Client: The target is a bacterial prephenate dehydrogenase: MDTLLQQLDENLKELYRKALDADAILEQLQQQGQAKYQAVFAKDAGFKVESNRFMPYLAETAEQIAAMRHSQQFNTATLQRVVQQLQLLHKTLAELRIAVKA

The starting antibody Fv is: VH: EVQLVQSGAEVKKPGSSVKVSCKASGGYSGSYYLSWVRQAPGQGLEWMGVIHVSDGDTNYAQKFQGRVTITADESTSTAYMELSSLRSEDTAVYYCARLMKFFLDYQIEYWGQGTLVTVSS VL: NFMLTQPHSVSESPGKTVTISCTRSSGSIGSNDVQWYQQRPGSAPTTVIYENSYRRSGVPDRFSGSIDSSSNSASLTISGLKTEDEADYYCQSSGSSEYIIVFGGGTKLTVL

The predicted pose of the binder on its target:
């Protein structure tokens, strides 16, 4: 239990650093008129929140992890959802980093 | 964009109480930690306490235990800090701050603009 | 619980380099992440360094952070000093339940 939750928190911390950078880039592009005001993830991507920034999605995943840690219980479906959210966040942040590297 | 907007400056007499509000404005909800930090004129930053907004769980710095109460109203995205039995030494700028927690580490993600509380007779 | 000790003030000329130390009194500096905040007069603090060495977006790359286990301290280094860097700087780390946020005493940087 604690080892799994610690691994999830470490993964989330890595995502936090990447999301801060990504959201700053998105903010800059918006101010320059170079970005559309679109949600980062589609409504069916497995997130309840809808935002044109990464941090709100990360916060949703973080809340689920914090709830599991506080209650010391979770089911397989909840864990699978959290893992899928983390994977999608990593993938999309990496794609953004490549796309703006130029 | 998340912003923390605090209530206006206050002038209080010794022995009274003050209640400062901090409203989060922005595009997302969720579980987060909100903290209060004060700074007396010409002095450093002093942590007062924290609340976990979704469940109301609080931790207070030992110096303020018994005098400070931190509360939150999730429906209005507003947190409050109440400090009782005010003394002249409580004259300070009071900041609210949103924290991010990772395992054993906290960092301040956003700061409010600060609220000056002046305690004088 | 632990304390973070900073020099009260430092000063240096424009274009030079300054290092501000933050020494942890007990336990290892590496046990908890260190953040650095800049506070200009009349303003709320802002983050310049988080998680020991990462710059917050928008912070110039002449700001850097590090930790050193042998001296049990963190450092904020500002190279190519500009007059706009004149501010108070605070280190911060995390502790246990009654000391969740621990600030250093703050360092006034003067650029002359």

Consultant: All structures and effects discussed here come from computation, not experiment.

Client: Numbering each chain sequentially, light-chain E51 touches target K13 and forms a salt bridge with R17. Should I prioritize E51Y when choosing which binders to make?

Consultant: No, deprioritize it; predicted binding falls. No reliable pose emerges, but tyrosine probably suffers from lacking the negative charge that complements this basic patch.

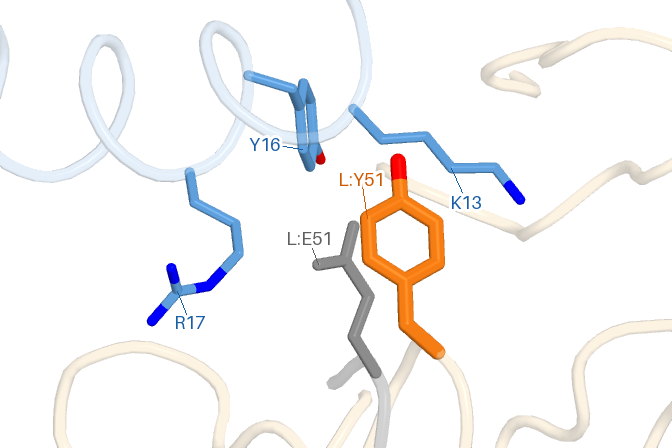
Light-chain E51Y near target K13, Y16 and R17, with the old side chain gray, the new one orange and target residues blue. Each close-up shows one of several predicted models, with close polar atoms joined by dashes; the discussion ignores those that don't recur across predictions.

Client: Light-chain Y50, in the framework, rests against target Y16, R17 and L20. If Y50R were the only change, would predicted binding remain the same?

Consultant: No, it would drop sharply, leaving the pose uncertain. Arginine likely sacrifices aromatic packing while bringing positive charge beside target R17.

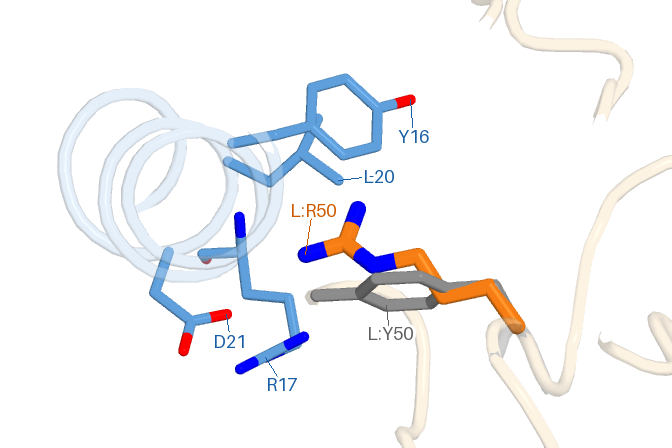
Light-chain Y50R overlaid on the earlier pose, with target Y16, R17, L20 and D21.

Client: Light-chain Y54 lies against target R17. How does Y54N affect the thermodynamic favourability of binding?

Consultant: It is predicted to go down steeply. The new contacts are unclear, but asparagine is probably too small to replace a ring lying along arginine.

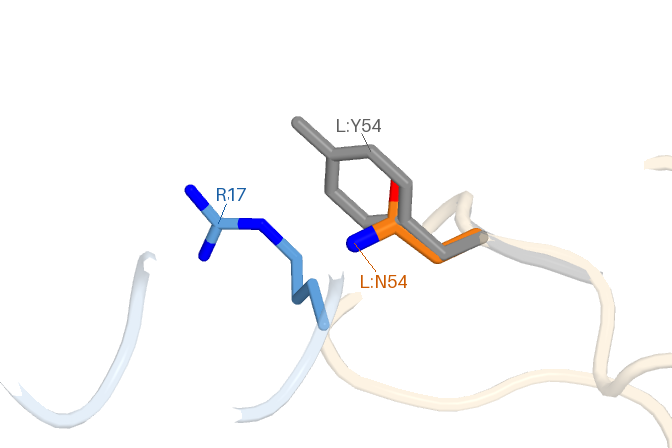
Light-chain Y54N overlaid on the earlier pose, with target R17.

Client: Heavy-chain Y28 touches target P56 and A59, S31's backbone hydrogen-bonds to target E63, and F102 meets target L12, K13 and Y16. Do Y28V, S31Y and F102Q make a better binder?

Consultant: No, a much worse one by prediction, with no dependable pose. Losing aromatic packing is a plausible cause, though no single swap can be blamed.

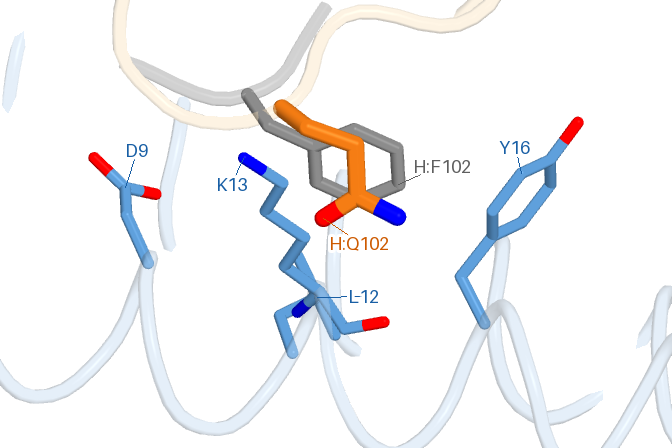
Heavy-chain F102Q overlaid on the earlier pose, with target D9, L12, K13 and Y16.

Client: Heavy-chain D55, in CDR-H2, only grazes target H70. Should I prioritize D55S?

Consultant: Yes; predicted binding rises, making this the best design so far. Serine has no lasting contact, but heavy-chain H52 gains a hydrogen bond to target E63 and heavy-chain E1 meets target E27, while heavy-chain F103 leaves target Q6. Removing a negative charge may help the loop settle beside an acidic surface.

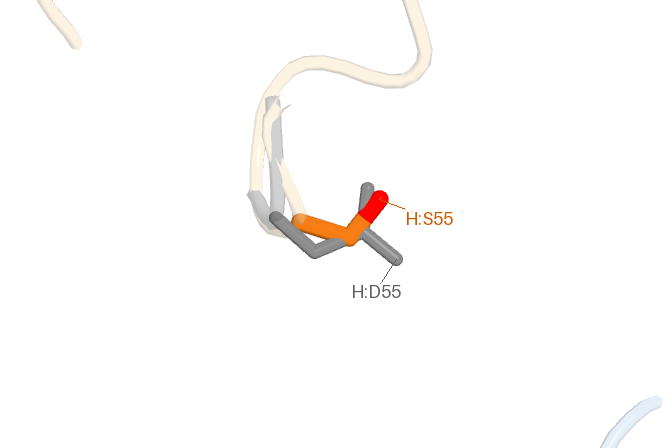
Heavy-chain D55S, with the old binder overlaid on the new pose.

Client: Heavy-chain F102 and E109 both touch target Y16, and light-chain E51 pairs with target R17. If F102W, E109V and E51W were the only differences, would predicted binding hold?

Consultant: No, it would decrease greatly, and the complex cannot be placed reliably. The tryptophans may crowd the interface, and the salt bridge is again forfeited.

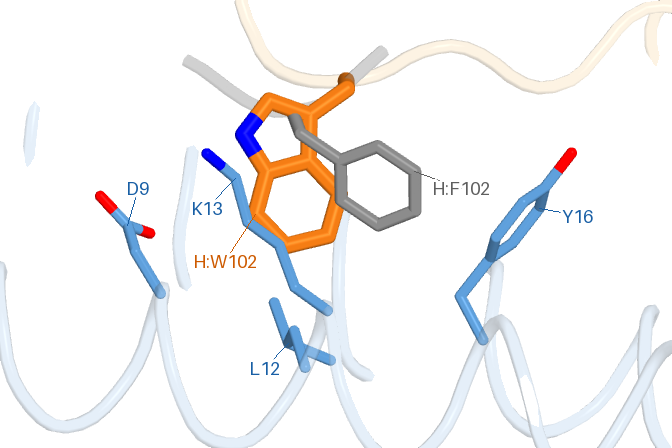
Heavy-chain F102W with target D9, L12, K13 and Y16.

Client: In the heavy chain, S29 skims target V49 and P56, S31 touches target E63, K101 has no stable partner, and F103 meets target D9 and R69. How do S29D, S31V, K101R and F103G affect the favourability of binding?

Consultant: It goes up greatly in the predictions, and this becomes the best design so far. R101 reaches target A66 and G103's backbone hydrogen-bonds to target D9, while D29 and V31 make little contact. Heavy-chain Y32 gains target A59 and E60, and heavy-chain Y33 hydrogen-bonds to target E63. Glycine may let CDR-H3 sit closer, but the four swaps share the credit.

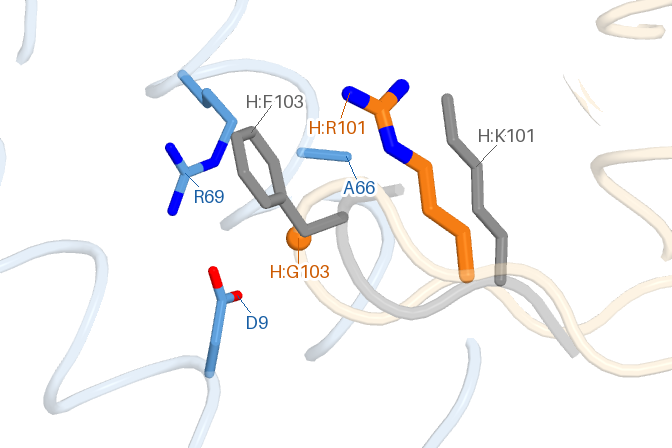
Heavy-chain F103G and K101R with target D9, A66 and R69.

Client: Light-chain S57 brushes target D21 and A24. Does S57M make a better binder?

Consultant: No, it is predicted to be about the same, so serine stays. Methionine lies against both residues, and heavy-chain M100 gains target L58. The added packing may be too peripheral to matter.

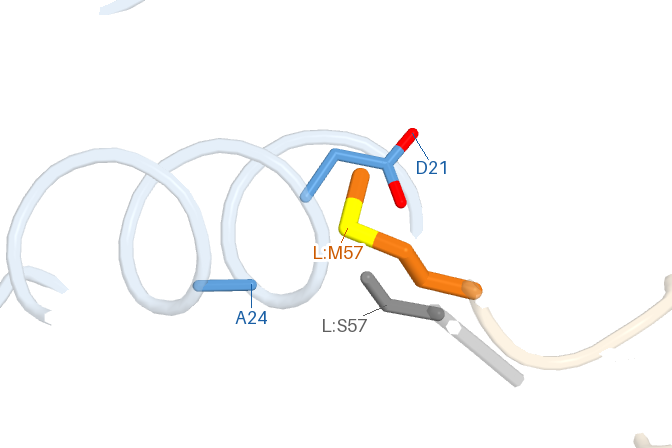
Light-chain S57M with target D21 and A24.

Client: Heavy-chain G30 grazes target A59, and Y33 hydrogen-bonds to target E63; light-chain Y50 and R56 both cover target L20. Should I prioritize a variant with G30N, Y33V, Y50R and R56K?

Consultant: No; expected binding falls steeply. N30 and V33 hardly reach the target, R50 keeps only target Y16, and K56 disengages. Heavy-chain Y32 also loses target A59 and E60. Y50R, damaging alone, probably explains part of this.

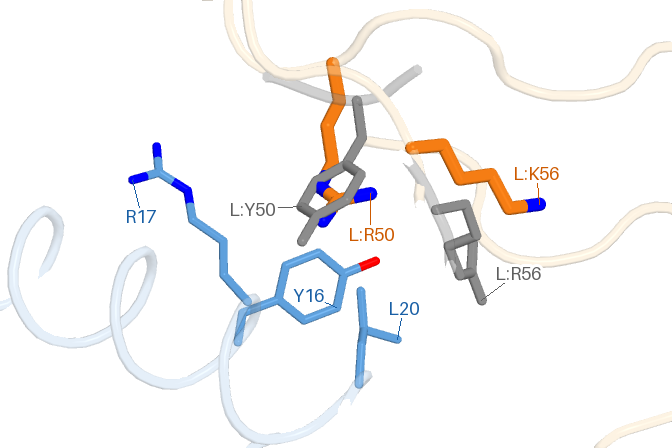
Light-chain Y50R and R56K with target Y16, R17 and L20.

Client: Heavy-chain Y33 hydrogen-bonds to target E63, which heavy-chain S54 skims, and G103 bonds to target D9. With only Y33N, S54P and G103N changed, would predicted binding remain the same?

Consultant: No, it would fall a long way. Without a trustworthy pose, I can only suggest that adding proline and removing glycine strain the loops.

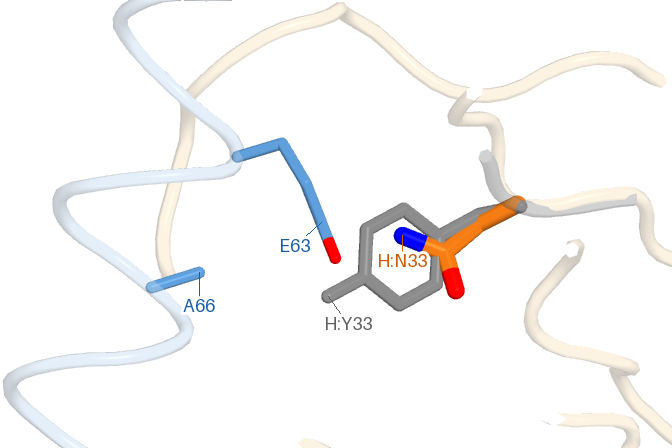
Heavy-chain Y33N overlaid on the earlier pose, with target E63 and A66.

Client: Heavy-chain Y32 covers target A59, E60 and E63, H52 hydrogen-bonds to target E63, and R101 touches target A66. How do Y32F, H52S and R101K affect the favourability of binding?

Consultant: It is computed to go down. F32 and S52 hold no stable contacts, and K101 merely brushes target A62. The combined loss of contact along this helix is the likely cause.

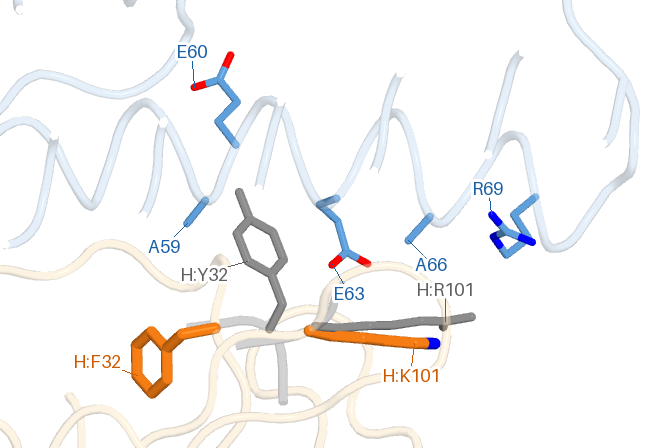
Heavy-chain Y32F and R101K with target A59, E60, E63, A66 and R69.

Client: Does replacing that same heavy-chain tyrosine alone, with Y32K, make a better binder?

Consultant: No, predicted binding is about the same, so tyrosine stays. Lysine touches only target E63, and hydrogen bonds vanish from heavy-chain Y33 to target E63 and heavy-chain Q107 to target Y16. Positive charge near the glutamates may offset those losses.

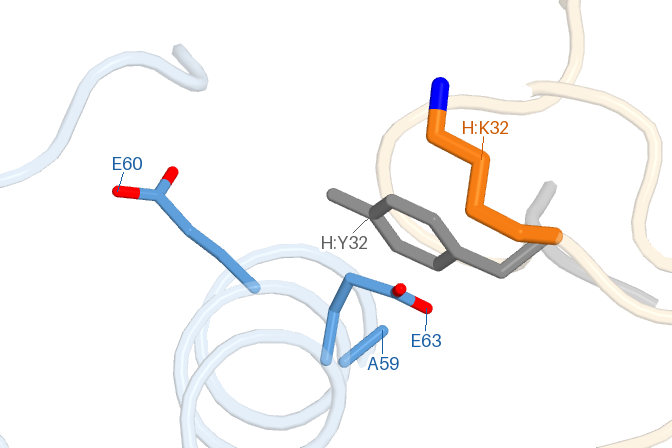
Heavy-chain Y32K with target A59, E60 and E63.

Client: Heavy-chain H52 bonds to target E63, M100 touches target Y16 and A59, and Q107 hydrogen-bonds to target Y16. Should I prioritize H52S, M100F and Q107L together?

Consultant: Yes; modelled binding rises, and this is now the best design so far. S52 loses contact, but F100 spans target Y16, M55, L58, A59 and A62, and L107 rests on target Y16. Heavy-chain Y33 and L104 gain packing against target E63 and R69 respectively, and light-chain E98 hydrogen-bonds to target H70. Fuller coverage of a hydrophobic patch probably helps, though no swap is isolated.

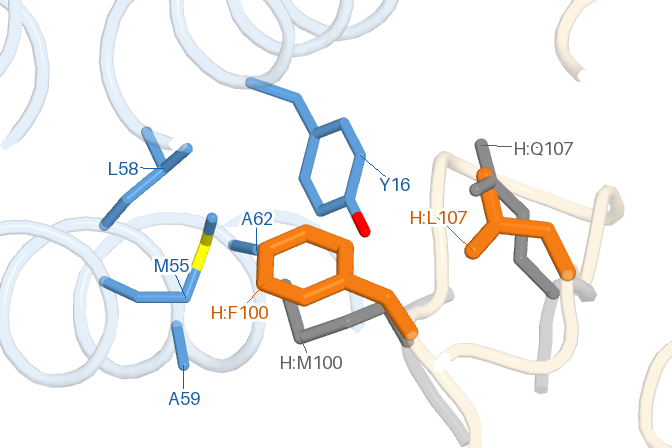
Heavy-chain M100F and Q107L with target Y16, M55, L58, A59 and A62.

Client: Heavy-chain Y33 now both leans on and hydrogen-bonds to target E63. If Y33D were the only difference, would predicted binding remain the same?

Consultant: No, it would decrease sharply. Aspartate puts negative charge beside target E63, and heavy-chain Y32 loses target E60. Repulsion and lost packing likely matter more than the hydrogen bond, which the Y32K variant loses without net cost.

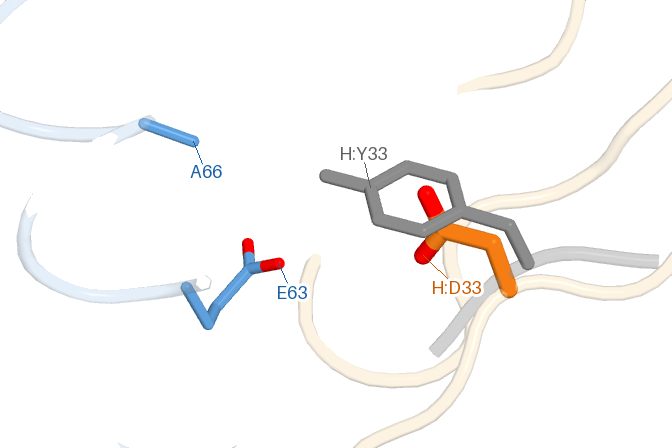
Heavy-chain Y33D with target E63 and A66.

Client: Heavy-chain D29 and G30 skim the surface around target P56, while light-chain Y50 covers target Y16, R17 and L20. How do D29K, G30E and Y50W affect the favourability of binding?

Consultant: It is essentially unaffected in the predictions, so these swaps are not kept. K29 and E30 make little contact, and W50 retains target Y16 and L20. Heavy-chain Y28 gains target M55, while heavy-chain Y32 loses target E60 and light-chain R56 loses target L20. Tryptophan seems to preserve packing that arginine cannot.

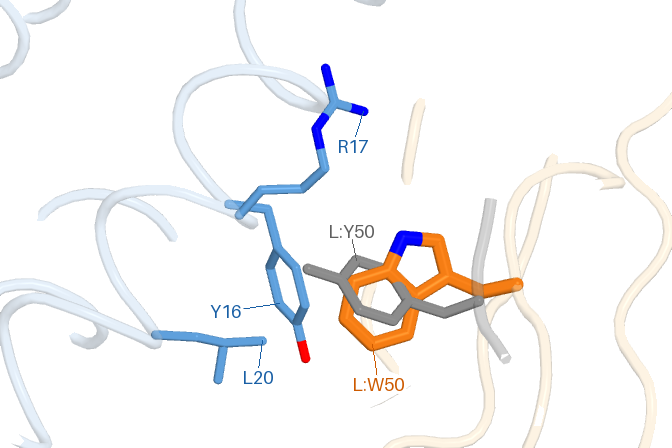
Light-chain Y50W with target Y16, R17 and L20.

Client: Which design is best overall?

Consultant: The one with heavy-chain S29D, S31V, H52S, D55S, M100F, K101R, F103G and Q107L, and an unchanged light chain. It has a confidently modelled interface and is predicted to bind far better than the start: VH: EVQLVQSGAEVKKPGSSVKVSCKASGGYDGVYYLSWVRQAPGQGLEWMGVISVSSGDTNYAQKFQGRVTITADESTSTAYMELSSLRSEDTAVYYCARLFRFGLDYLIEYWGQGTLVTVSS VL: NFMLTQPHSVSESPGKTVTISCTRSSGSIGSNDVQWYQQRPGSAPTTVIYENSYRRSGVPDRFSGSIDSSSNSASLTISGLKTEDEADYYCQSSGSSEYIIVFGGGTKLTVL

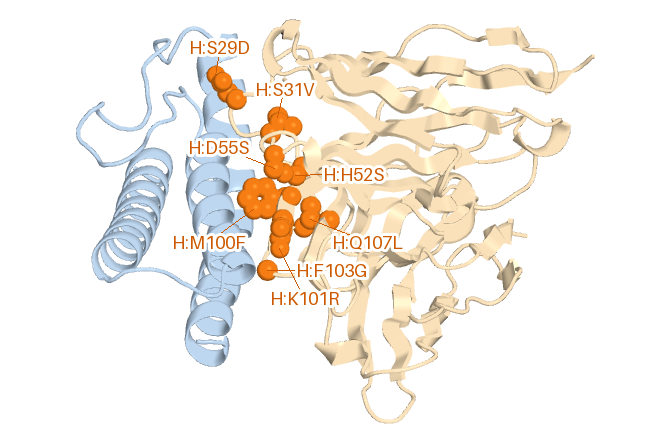
The final complex, with the target pale blue, the binder pale orange and side chains that differ from the start as orange spheres.

Client: What does this target want from a binder?

Consultant: The predictions favor a hydrophobic cluster around target Y16: heavy-chain F100, F102 and L107, plus an aromatic at light-chain position 50. Target K13 and R17 suit acidic partners, supplied by heavy-chain D105 and light-chain D33 and E51, with light-chain Y54 against the arginine.

Near target E63, they favor heavy-chain Y33, tyrosine or lysine at heavy-chain 32, and serine over aspartate at heavy-chain 55. Heavy-chain R101 and G103 look useful too, though, like F100 and L107, they are supported only in combination. Avoid negative charge at heavy-chain 33, arginine at light-chain 50, and losing the acid at light-chain 51 or the ring at light-chain 54.